# Side-chain replacements in a minibinder against an RNA polymerase sigma factor

A helical surface that mixes aromatic and aliphatic side chains with charged ones poses two chemical problems at once. A binder must cover the nonpolar parts closely while offering partners to the polar groups it takes out of water. Here that surface belongs to an RNA polymerase sigma factor of the TIGR02999 family, and the binder is a 64-residue minibinder.

Target sequence, possibly a single domain: MPRTDLPEVDELLAKWGAGDREALRALIPLIYEELRRVARQQLRRALSPHTLQTTALVHEAYMRLHHQFRGQFQNKSHFIAVCALLMRQILVGYEREKRAAKRGGGVRNCTLEDVHAVMQGRPVDLLDLDRALTELSNLDAEQARIVELRFFGGFSIEETAEVVGISPATVKRHWSTARVWLYQQLCGKAHA

Starting binder: MSEKISRESLRREVARLERNGVAPDIIDFVVYLLENADESEFPEIRSLVPYVIERSREYRREEQ

In silico complex, binder last:
Amino acid sequence: MPRTDLPEVDELLAKWGAGDREALRALIPLIYEELRRVARQQLRRALSPHTLQTTALVHEAYMRLHHQFRGQFQNKSHFIAVCALLMRQILVGYEREKRAAKRGGGVRNCTLEDVHAVMQGRPVDLLDLDRALTELSNLDAEQARIVELRFFGGFSIEETAEVVGISPATVKRHWSTARVWLYQQLCGKAHA
Amino acid sequence: MSEKISRESLRREVARLERNGVAPDIIDFVVYLLENADESEFPEIRSLVPYVIERSREYRREEQ
Repeated sequence: MPRTDLPEVDELLAKWGAGDREALRALIPLIYEELRRVARQQLRRALSPHTLQTTALVHEAYMRLHHQFRGQFQNKSHFIAVCALLMRQILVGYEREKRAAKRGGGVRNCTLEDVHAVMQGRPVDLLDLDRALTELSNLDAEQARIVELRFFGGFSIEETAEVVGISPATVKRHWSTARVWLYQQLCGKAHA
Repeated sequence: MSEKISRESLRREVARLERNGVAPDIIDFVVYLLENADESEFPEIRSLVPYVIERSREYRREEQ
């Protein structure tokens, strides 16, 4: 027999998608906790400080979940992956508006410290990374998804493997390859 | 200590959300947040309900 922890969440997600408001109420503590965890992870990884507080980011992400997905989630892992995606989109949108108001971006020389930050998942310029991720997605959507989950979502290798549907060993290889590619994009742009 | 939301204030905010057409699923999440917010988050929480109302209106317009 399956363990009750994971099947209970998955069953509640299915009921929420079917319109069961009591299932949603049972899920809300989990939804809130996971959205806060992802929001804190993404705010820590942003190169520029954001004035958008964790509470506002969590609530905006919840509203997008509701309106775009209407509670239609296959399982807990799918739900968490969508949360990470939506929060990245909100932060990128906010950063774009902030930079448009200042009429400038942070263009600078690529350094060994920038390479090290990308390799270790420390803060980088969010807009530069978003542009590179968009290009990576056009070349290899799976690698771009792995970067999004690992870097923005804070997912472990194993969690990422479950969401993407590939082995942990494959996630590890793709993550390593994608980080090297991202280095080339970020440093090549700075030298250009 | 800073202000905490009372049951009566919570009922007023729920009624406000309902009057402005906010979806029940969104109201349930707002209620949980208001009941469980850290005191350090309280200043942001005061602006939460107007924010939710305005964003809900924008989403309804987009769905049309």

All structures and binding changes come from a computational model that assesses predicted interfaces, and none is measured.

The binder approaches the target with its helices 2 and 3. Each round makes replacements in the current lead, initially the starting design, and is compared with it.

## The charged rim and aromatic centre

In round 1, the variant with D28->S in helix 2 and R55->M in helix 3 is predicted to engage the target far less strongly than the current lead. Binder D28 forms salt bridges with target R21 and R25, and binder R55 forms one with target E60. Both replacements remove a charge, and the variant has no reliable placement. Lost charge pairing is a likely cause, though the two effects cannot be separated.

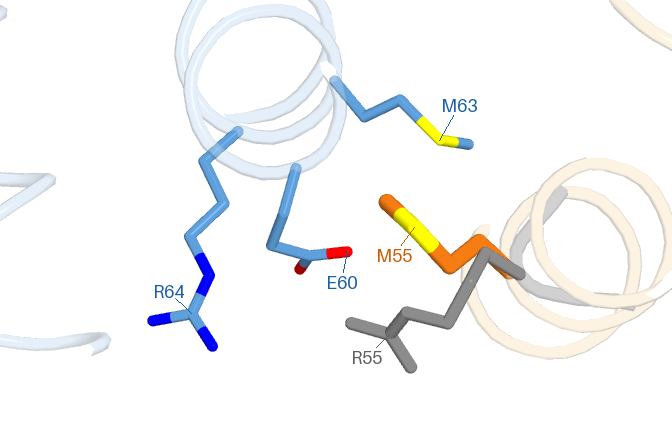
R55->M near target E60, M63 and R64, overlaid on the earlier pose, with the old side chain gray, the new one orange and target residues blue. Only one of the repeated predictions is pictured each time, with dashes for its possible hydrogen bonds; some don't hold up in repeat predictions, and the text doesn't count them.

Round 2 introduces L33->F in helix 2, and the predicted verdict for binding is improvement. The leucine reaches only target Y32, whereas the phenylalanine also meets T55 and H59, so the larger ring probably fills available space. Elsewhere, binder D25 and E41 gain salt bridges with target R21 and R40, respectively. This variant becomes the current lead.

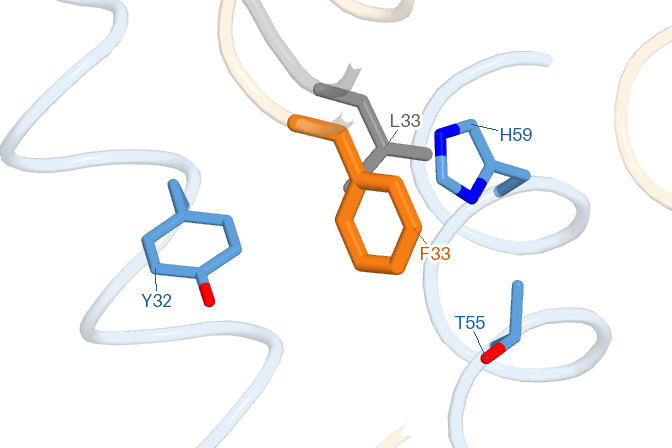
L33->F with target Y32, T55 and H59.

Round 3 combines A23->D, in the loop before helix 2, with I26->L within that helix, and the modelled interface is plausibly far less stable. The aspartate only grazes target Y62 and H66. The leucine retains target Y62 and M63 but trades H66 for H59. Altered branching or a poorly partnered charge could be responsible, and neither replacement is kept.

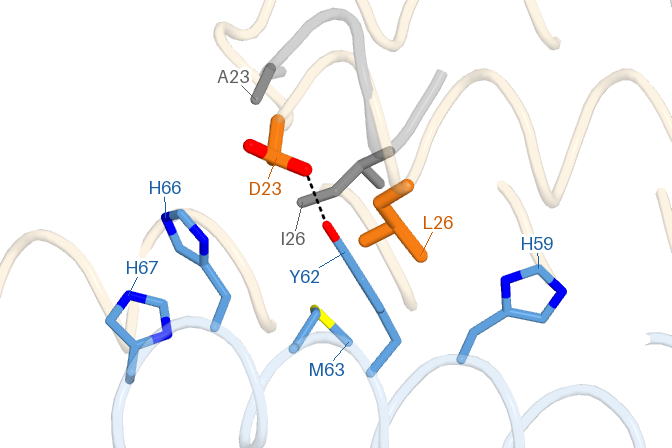
I26->L and A23->D with target H59, Y62, M63 and H66.

In round 4, the variant with D25->Y in helix 2 and V52->M in helix 3 looks, in prediction, like neither a better nor a worse binder. The tyrosine gives up the salt bridge with target R21 and contact with L24, but lies against Y62 and H66. The methionine extends from target H59 to M63. Gains and losses may cancel, and the current lead stands.

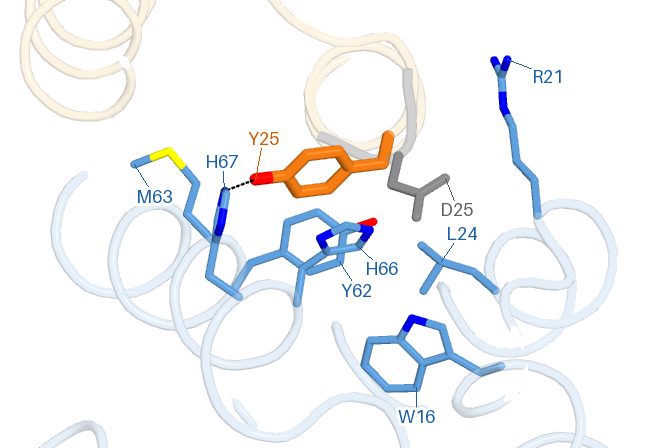
D25->Y with target R21, L24, Y62 and H66.

Round 5 makes D28->W and F29->Y in helix 2, and the variant is predicted to engage the target far more weakly. Tryptophan still lies against target R21 and R25 but cannot form salt bridges. Binder F29 occupies a largely nonpolar pocket of target I28, I31, Y32, V58, H59 and Y62, and tyrosine loses I28, I31 and Y32. The missing charge, the added hydroxyl or both may be costly, and the pair is dropped.

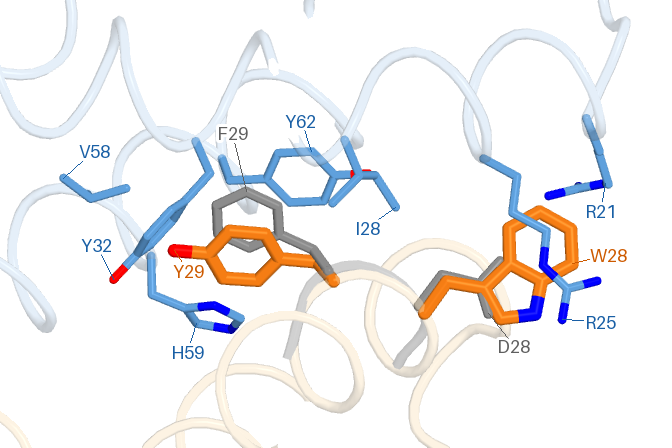
F29->Y and D28->W with target R21, R25, I28, Y32 and Y62.

## Helix 3, the pocket and the loop

If Y51->M is introduced in helix 3, as in round 6, the computed verdict is essentially no change. The tyrosine rests against target A56, E60 and M63 and hydrogen-bonds to E60, while the methionine keeps only M63. That hydrogen bond appears dispensable here. The current lead retains Y51.

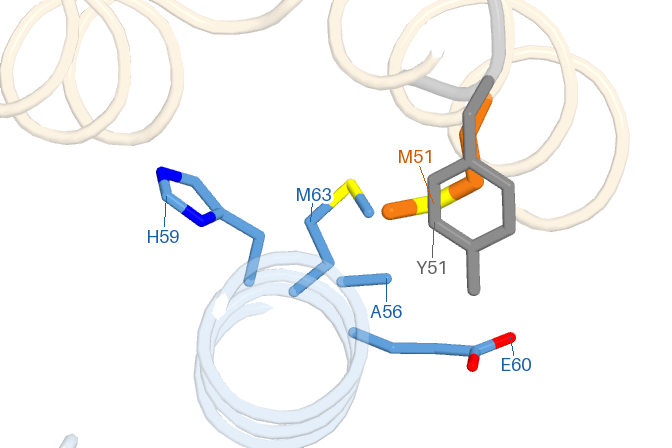
Y51->M with target A56, H59, E60 and M63.

After E41->D and R55->Q in helix 3, in round 7, the predicted interface is plausibly less stable. The shorter aspartate loses the salt bridges to target R36 and R40 and merely brushes T55. Glutamine keeps contact with target M63 but loses the salt bridge to E60. Both reach and charge may matter, although neither replacement is tested alone. Both are discarded.

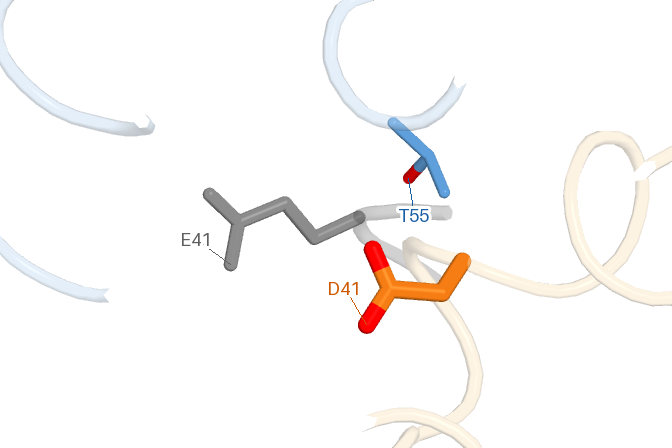
E41->D near target T55, with the old binder overlaid on the new pose.

Round 8 pairs A23->F in the loop with F29->A in helix 2, and the variant looks like a far worse binder in the model. The new ring reaches target H66 and H67, but alanine at binder position 29 touches only Y62 of the target pocket. Emptying that pocket is the likelier cause, and the current lead is unchanged.

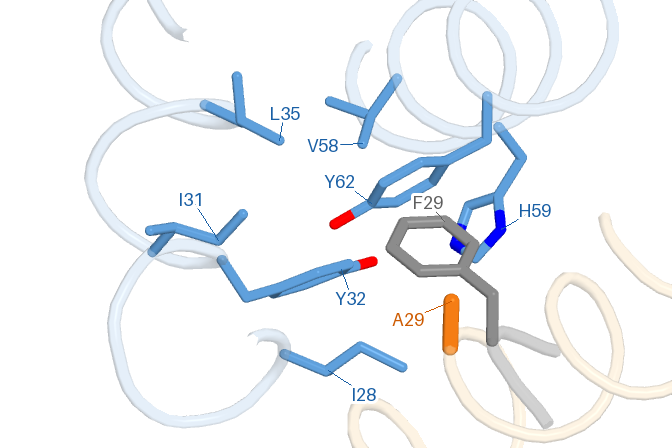
F29->A with target I28, I31, Y32, V58, H59 and Y62.

In round 9, the Y51->W variant is expected to engage the target about as strongly as the current lead. Tryptophan keeps target A56 and E60, exchanges M63 for H59, and lacks the hydrogen bond to E60. This helix 3 position seems to accept several large side chains, and the tyrosine stays.

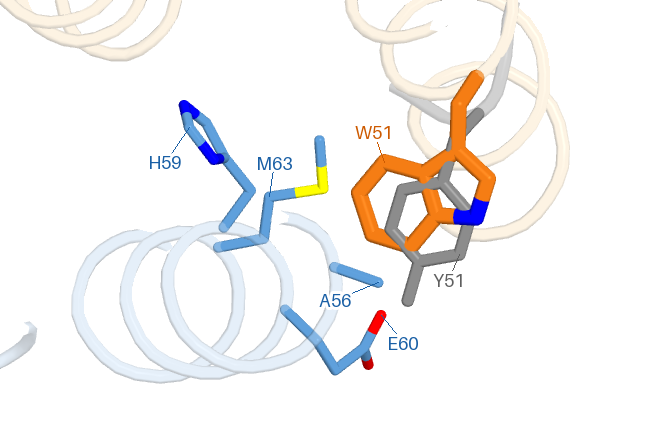
Y51->W with target A56, H59, E60 and M63.

Round 10 introduces F42->W in helix 3, with a predicted verdict of little or no change. The phenylalanine meets target R36, T54 and T55, whereas the tryptophan makes no persistent contact. These interactions therefore seem to contribute little. The replacement is not carried forward.

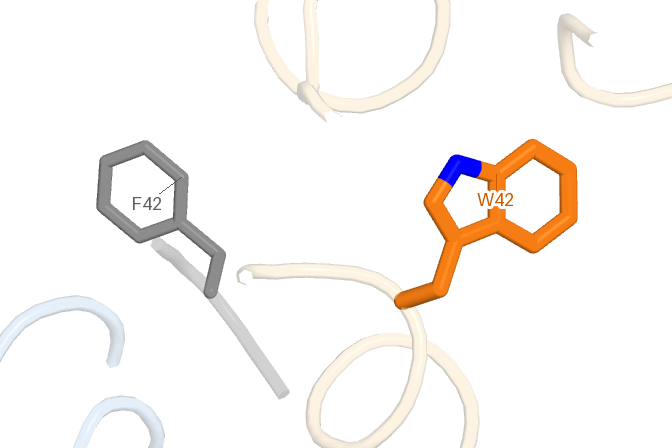
F42->W, with the old binder overlaid on the new pose and no target residue close enough to draw.

With A23->K in the loop and Y51->M in helix 3, in round 11, the modelled interface is plausibly more stable. Lysine, like alanine, only skims target H66, and methionine lightly touches target A56, H59 and E60. Binder E62 gains a hydrogen bond to target H67. Since Y51->M alone is neutral, the lysine or the combination is implicated, but the contacts offer no clear mechanism. Both replacements enter the current lead.

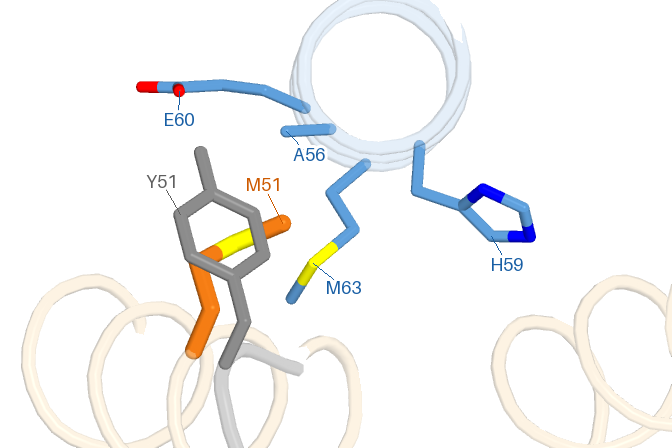
Y51->M with target A56, H59, E60 and M63.

## Helix 2 and the interface margins

In round 12, the variant with K23->F in the loop and F33->L in helix 2 looks like neither a better nor a worse binder by prediction. Phenylalanine settles against target H66, and leucine now reaches target Y32, T55 and H59, just as the ring does. The advantage of binder F33 may depend on context, or the new loop contact may offset its loss. The current lead stands.

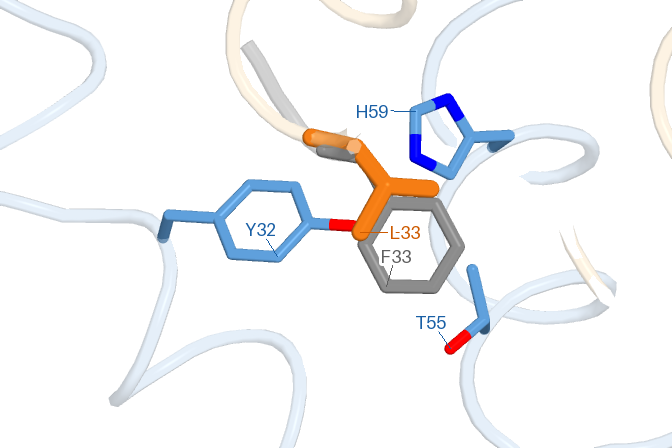
F33->L with target Y32, T55 and H59.

Round 13 tests F29->W in helix 2, and the variant is predicted to engage the target less strongly. The indole gains target L24 and L35 and a hydrogen bond to Y62, but loses V58 and H59. It apparently sits differently in the pocket, and its new contacts do not compensate. Binder F29 is retained.

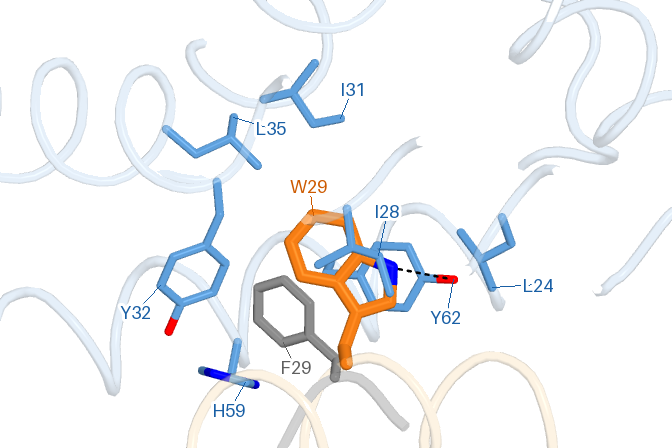
F29->W with target L24, I28, Y32, L35, H59 and Y62.

If D25->Q in helix 2 and E63->D in helix 3 are introduced, as in round 14, the computed verdict is improvement. Glutamine stays against target L24 and H66 but lacks the aspartate's salt bridge to R21 and hydrogen bonds to Y62 and H66. Binder D63 largely withdraws from target H67. Elsewhere, binder P24 meets target R21, binder V30 meets target H59, and binder R55 hydrogen-bonds to target Y94. A small repositioning may explain the gain, which cannot be assigned to either replacement. Both join the current lead.

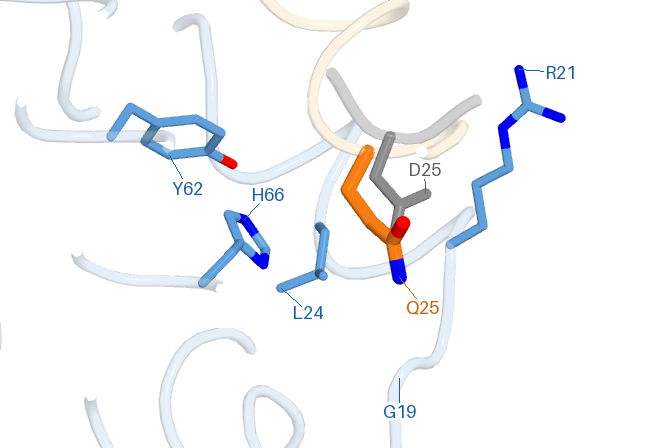
D25->Q with target R21, L24, Y62 and H66.

After E44->R and D63->H in helix 3, in round 15, the predicted interface is plausibly far less stable. Binder E44 lies against target Q53 and hydrogen-bonds to T55, including its backbone, while binder D63 hardly reaches target H67. The model cannot place the variant with confidence. Arginine is a poor substitute for a hydrogen-bond acceptor, making position 44 the likelier cause, though this is not isolated. Neither replacement is kept.

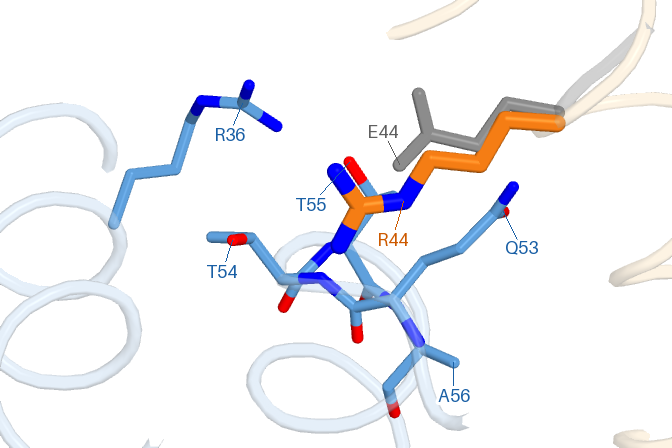
E44->R near target R36, Q53 and T55, overlaid on the earlier pose.

Round 16 restores two starting residues, F33->L in helix 2 and M51->Y in helix 3, and the variant looks like a far worse binder in the model. Leucine keeps target Y32 but trades T55 for H59. Tyrosine regains its hydrogen bond to target E60 and loses A56. Binder R55 loses its bond to target Y94 and approaches the like-charged R64. Similar exchanges are tolerated in earlier rounds, so the penalty probably depends on the combination or its context. The current lead stands.

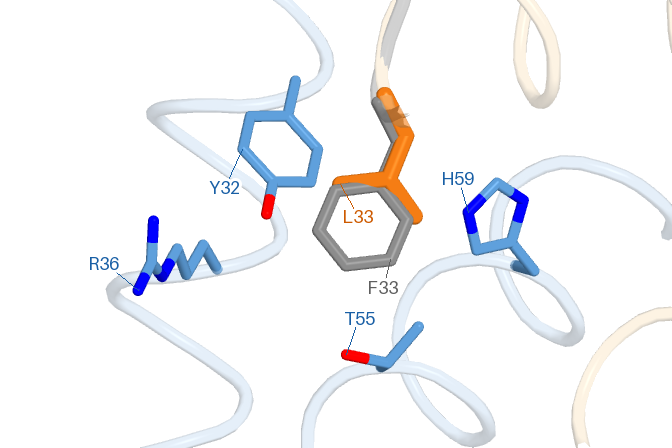
F33->L with target Y32, R36, T55 and H59.

## What the target asks of a binder

The best design overall comes from round 14 and carries A23->K, D25->Q, L33->F, Y51->M and E63->D. It is predicted to bind far better than the starting design, with a confidently modelled interface.

Final binder: MSEKISRESLRREVARLERNGVKPQIIDFVVYFLENADESEFPEIRSLVPMVIERSREYRREDQ

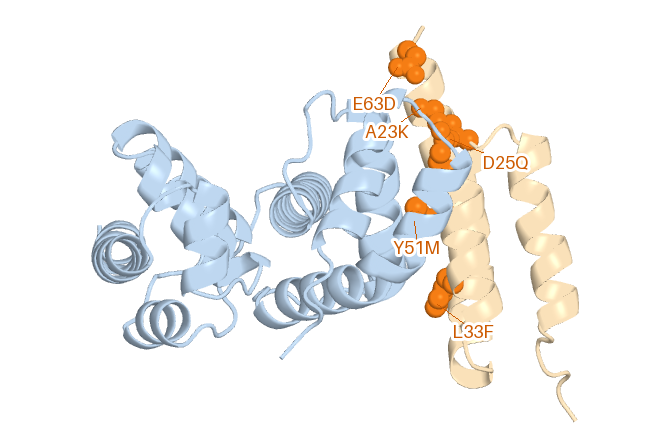
The final complex, with the target pale blue, the binder pale orange and side chains that differ from the start as orange spheres.

The predictions favor a nonpolar centre on binder helix 2. Position 29 prefers phenylalanine in the pocket of target I28, Y32, V58, H59 and Y62, since tryptophan fares worse and variants containing alanine or tyrosine fare far worse. Binder F33 beside target Y32 and T55 is favored, depending on context, and binder I26 is best left against target Y62, M63 and H66.

Around this centre, the predictions favor complementary polar groups: binder D28 facing target R21 and R25, binder E41 reaching target R36, binder E44 accepting hydrogen bonds from target T55, and binder R55 paired with target E60. The evidence for each comes from paired replacements.

Binder positions 25, 42 and 51 are more permissive, although the best combination has Q25 and M51 alongside K23 and D63. The changes to avoid are resizing the ring at binder position 29 and neutralizing, shortening or reversing the charged side chains at binder positions 28, 41, 44 and 55.